Researcher: The target is chitooligosaccharide deacetylase from Azorhizobium caulinodans: MSVLGQAARITQNQSSIYITFDDGPHPSVTPAVCEILREHSALATFFQIGRFAKEYPSISRQCQLDGHAIGNHTFDHPNLQDRAGEEVEYQISSAQKCLEHICGRGFVRHFRAPYGAWSTQILNVVNKIGLRPVSWSVDPRDWEAPRIENLINEILDNARPGSIILLHDGCPPDEAAMWDVRGGRAQTLAALRYVVPALQARGFALQPLP

The starting design is a 90-residue minibinder: GAVREFQRELFRELEREVEAQFDNPDEGMVDRIADKVEEKAEEEAERMHREGRLSRRQLERIRAMLRDRELMRALVEATLAEVAEERRRQ

Where do they meet?

Modeller: Binder helices 1, 3 and 4 cover a mostly helical patch, where the target's Ile148, Ile152, Ala190 and Tyr194 offer nonpolar surface, and its Arg147, Asp157 and Arg193 offer charges. All structures and changes in binding here are computed, not measured.

Researcher: Consider p.Asp31Arg in the binder. Does it raise, lower or preserve binding?

Modeller: It is predicted to preserve it, and the baseline keeps Asp31. Neither side chain steadily touches the target from this helix 2 position, although some contacts shift elsewhere.

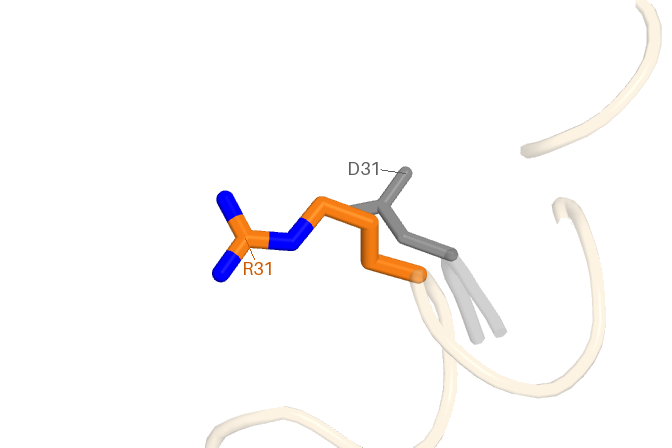
Binder p.Asp31Arg, old side chain gray and new orange; target residues, blue in close-ups, are too distant to appear. Only one of the repeated predictions is pictured each time, with dashes for its possible hydrogen bonds; the text follows the consensus of the predictions, so the two can differ.

Researcher: Imagine a mutant differing only by p.Phe11Lys. How would its affinity compare?

Modeller: Its predicted affinity is far lower, so Phe11 stays. The helix 1 ring rests against target Ile148, Glu149 and Ile152, whereas the mutant cannot be placed reliably. A charged lysine probably suits those isoleucines poorly.

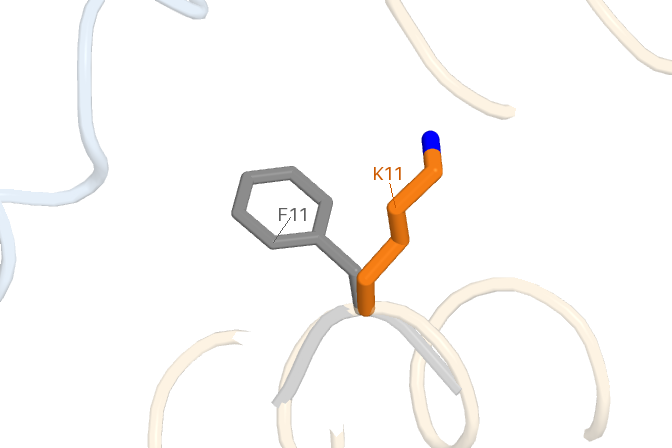
Binder p.Phe11Lys, old binder overlaid on the new pose, with no target residue nearby.

Researcher: Is p.Gln7Arg likely to reinforce the interaction?

Modeller: Yes, reinforcement is predicted, and this mutant becomes the baseline. On helix 1, arginine keeps glutamine's hydrogen bond to target Asn153 and its packing against Tyr194. It adds a salt bridge to target Asp157, the likely source of the gain.

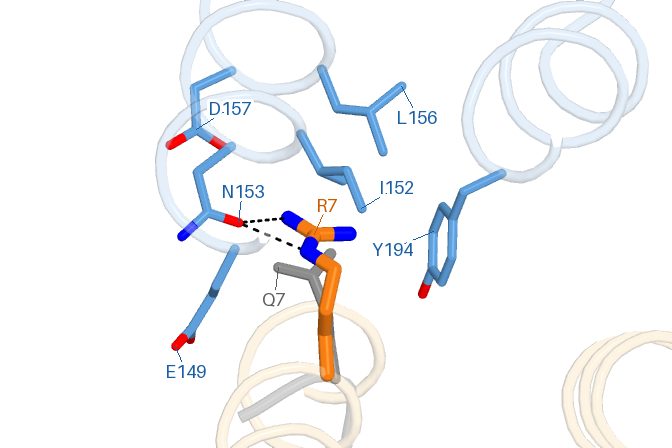
Binder p.Gln7Arg with target Asn153, Asp157 and Tyr194.

Researcher: In what direction, if any, would p.Arg4His with p.Leu71Gln move binding?

Modeller: Sharply downward in the prediction, so neither is kept. On helix 1, His4 hydrogen-bonds to target Asp157 where arginine makes a salt bridge. On helix 4, Leu71 lies against target Arg193 and Tyr194, while polar glutamine retains only Tyr194. Either loss could be responsible.

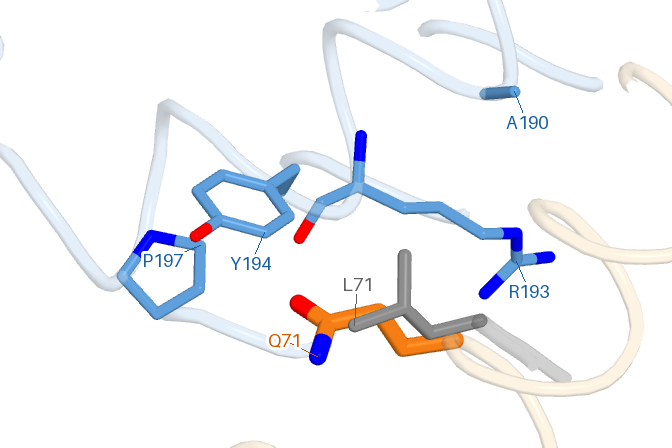
Binder p.Leu71Gln with target Ala190, Arg193 and Tyr194.

Researcher: Consider p.Ala74Ser with p.Glu82Asp. Is binding raised, lowered or preserved?

Modeller: Predicted binding is raised, and both helix 4 substitutions join the baseline. Serine, like alanine, sits against target Ala190. The shorter Asp82 still touches target Arg147 and hydrogen-bonds to the Ile148 backbone, but trades the Arg147 salt bridge for a hydrogen bond to target Gln187. Neither substitution can be credited alone.

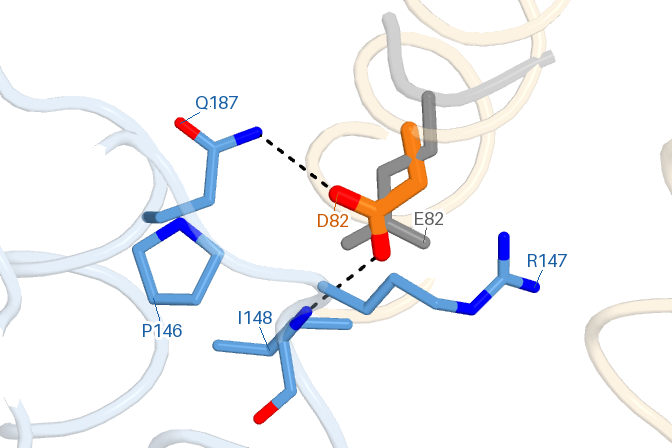
Binder p.Glu82Asp with target Arg147, Ile148 and Gln187.

Researcher: Imagine the baseline with just p.Ala81His. How would affinity compare?

Modeller: Computed affinity is comparable, so Ala81 remains. Alanine only grazes target Gln187, while histidine packs against it and forms a hydrogen bond. That bond may merely replace one made with water.

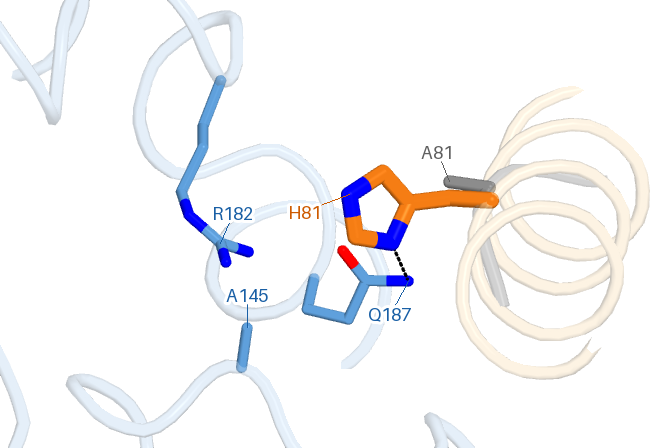
Binder p.Ala81His with target Ala145, Arg182 and Gln187.

Researcher: Is the interaction likely to be reinforced by p.Arg7Phe?

Modeller: No, it is predicted to be severely undermined, and Arg7 stays. The mutant has no dependable pose. Phenylalanine cannot reproduce arginine's hydrogen bond to target Asn153 or its salt bridge to Asp157, which plausibly explains the drop.

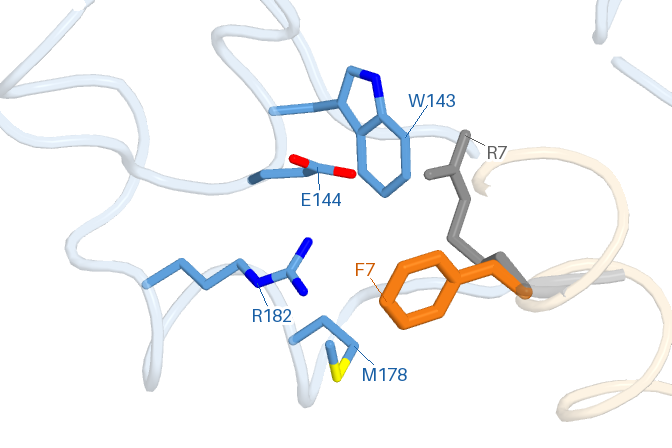
Binder p.Arg7Phe, old binder overlaid on the new pose, with target Trp143, Glu144, Met178 and Arg182.

Researcher: Which way, if any, would p.Arg7Met with p.Pro25Asp move binding?

Modeller: Far downward, as modelled, and neither is carried forward. Methionine lacks the charge that pairs Arg7 with target Asp157, while binder Pro25 lies in a loop without lasting target contact. The mutant's placement is uncertain, and this pair cannot separate the two effects.

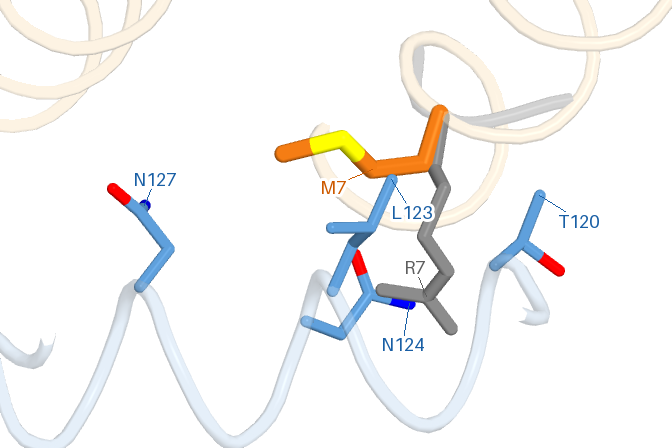
Binder p.Arg7Met, old binder overlaid on the new pose, with target Thr120, Leu123, Asn124 and Asn127.

Researcher: Consider p.Ala78Tyr. Does it raise, lower or preserve binding?

Modeller: It greatly lowers predicted binding, so Ala78 stays. This helix 4 alanine nestles against target Ile148; tyrosine also reaches target Ala186, Gln187 and Ala190. However, binder Phe11 loses both target isoleucines, and binder Glu15 loses its salt bridge to target Arg147. The bulky ring seems to push helix 1 away.

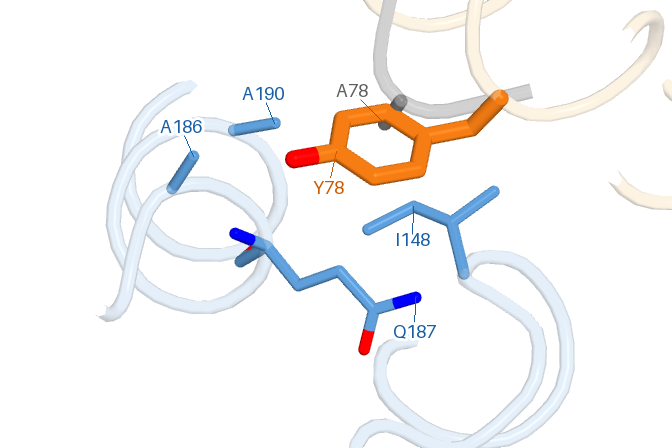
Binder p.Ala78Tyr with target Ile148, Ala186, Gln187 and Ala190.

Researcher: Imagine a mutant differing from the baseline only by p.Arg61Asn. How does its affinity compare?

Modeller: Its expected affinity is higher, making it the new baseline. On helix 3, arginine packs against target Ala201 and hydrogen-bonds to its backbone, whereas asparagine hardly reaches it. These contacts do not explain the gain.

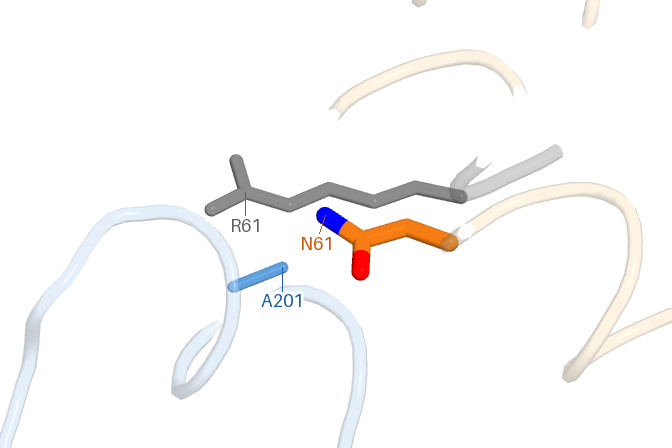
Binder p.Arg61Asn with target Ala201.

Researcher: Is p.Glu70Lys likely to reinforce the interaction?

Modeller: Yes, slightly, by prediction, and Lys70 enters the baseline. On helix 4, glutamate forms a salt bridge with target Arg193 but sits near the like-charged target Glu39. Lysine pairs with Glu39 instead and still leans on Arg193. Exchanging one bridge for another may be why the gain is small.

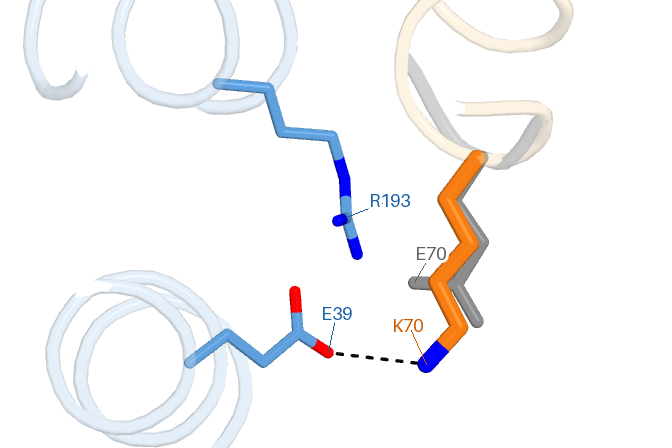
Binder p.Glu70Lys with target Glu39 and Arg193.

Researcher: In what direction, if any, would p.Arg7Glu move binding?

Modeller: Predicted binding moves steeply downward, so Arg7 is retained. Glutamate pairs with target Arg202 and hydrogen-bonds to Tyr194, but gives up arginine's contacts with target Asn153, Leu156 and Asp157. Binder Phe11 also loses target Ile148. The new bonds apparently cannot compensate.

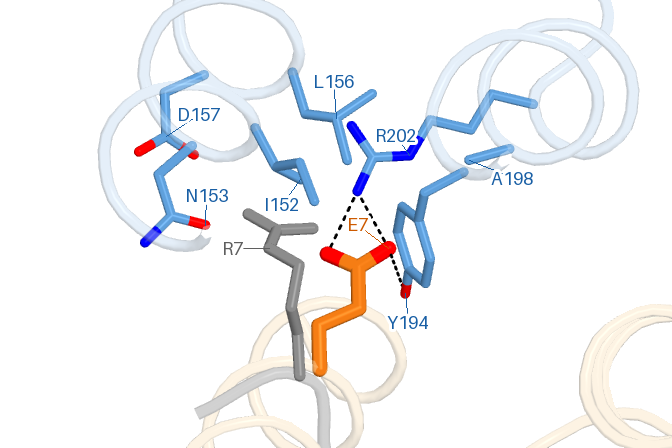
Binder p.Arg7Glu with target Asn153, Asp157, Tyr194 and Arg202.

Researcher: Consider p.Arg7Met alone. Is binding raised, lowered or preserved?

Modeller: Computed binding is greatly lowered, and the baseline stands. No trustworthy pose emerges, even with binder Pro25 intact. Glutamine, phenylalanine, glutamate and methionine all trail arginine, suggesting that its positive charge beside target Asp157 matters.

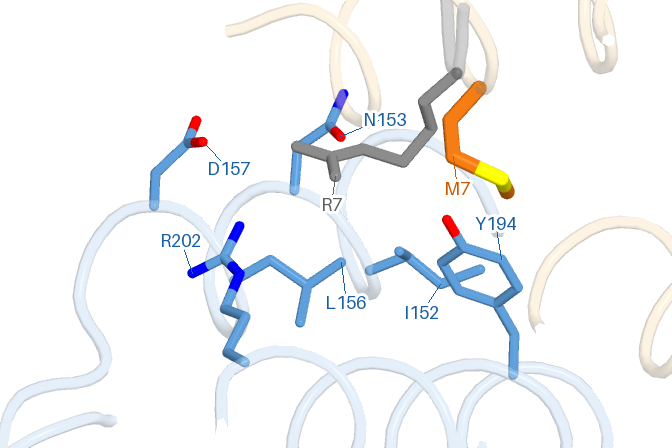
Binder p.Arg7Met with target Asn153, Leu156, Asp157 and Tyr194.

Researcher: Imagine the baseline with only p.Val18Glu. How would affinity compare?

Modeller: Modelled affinity is far lower, so Val18 stays. Neither residue makes sustained target contact from helix 1, yet the binder docks differently. Direct contacts offer no explanation; the charge might disturb the binder's own helical packing.

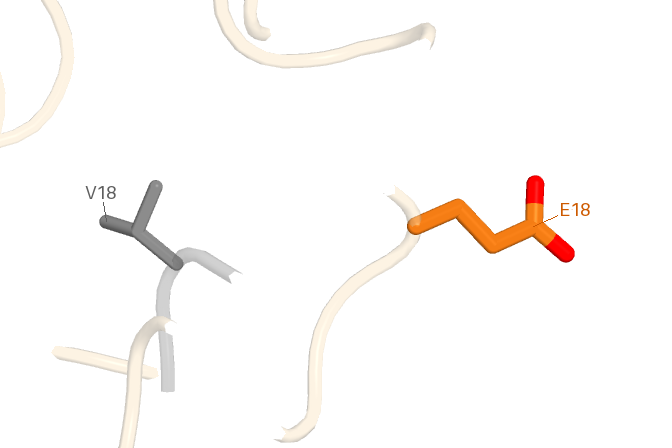
Binder p.Val18Glu, old binder overlaid on the new pose, with no target residue nearby.

Researcher: Is the interaction likely to be reinforced by p.Met65Ile?

Modeller: No, it is predicted to weaken, and Met65 remains. On helix 3, methionine rests on target Tyr194. Isoleucine also touches target Pro197 and Ala198, but binder Phe11 loses target Ile148. The branched side chain may shift how the helices settle.

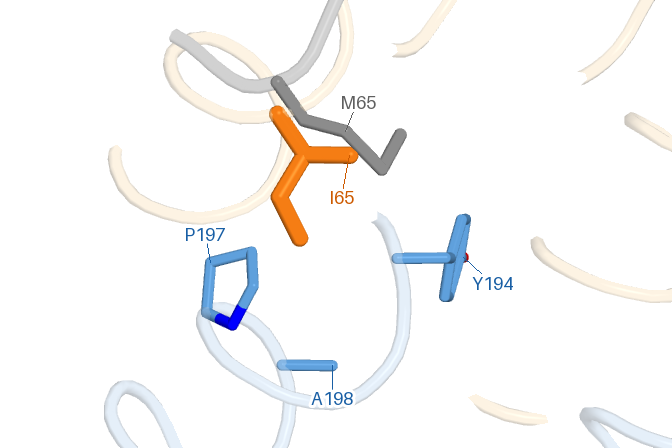
Binder p.Met65Ile with target Tyr194, Pro197 and Ala198.

Researcher: Which design is best overall?

Modeller: The one carrying p.Gln7Arg, p.Arg61Asn, p.Glu70Lys, p.Ala74Ser and p.Glu82Asp. It has a confidently modelled interface and far better predicted binding than the start: GAVREFRRELFRELEREVEAQFDNPDEGMVDRIADKVEEKAEEEAERMHREGRLSRRQLENIRAMLRDRKLMRSLVEATLADVAEERRRQ

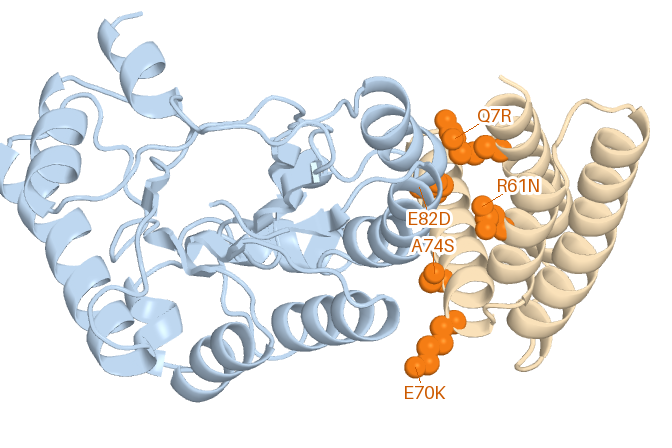
The final complex, target pale blue and binder pale orange, with side chains that differ from the start as orange spheres.

Researcher: What does this target want from a binder?

Modeller: The predictions favor a nonpolar core: binder Phe11 against target Ile148 and Ile152, a small Ala78 beside that same Ile148, and binder Met65, Leu71 and Leu75 around target Tyr194.

Around that core they favor matched charges. Binder Arg7 has the clearest support, joining Arg4 at target Asp157. Binder Glu15 and Glu86 pair with target Arg147, and binder Lys70 helps slightly near target Glu39. In the binder, Ser74 and Asp82 are favored as a pair, and asparagine is preferred to arginine at position 61.

They disfavor replacing the binder's Arg7, putting lysine at 11 or glutamate at 18, adding tyrosine's bulk at 78 or isoleucine's branch at 65, and combining His4 with Gln71. Extra contacts alone do not ensure better predicted binding, particularly when binder Phe11 loses its hold on target Ile148.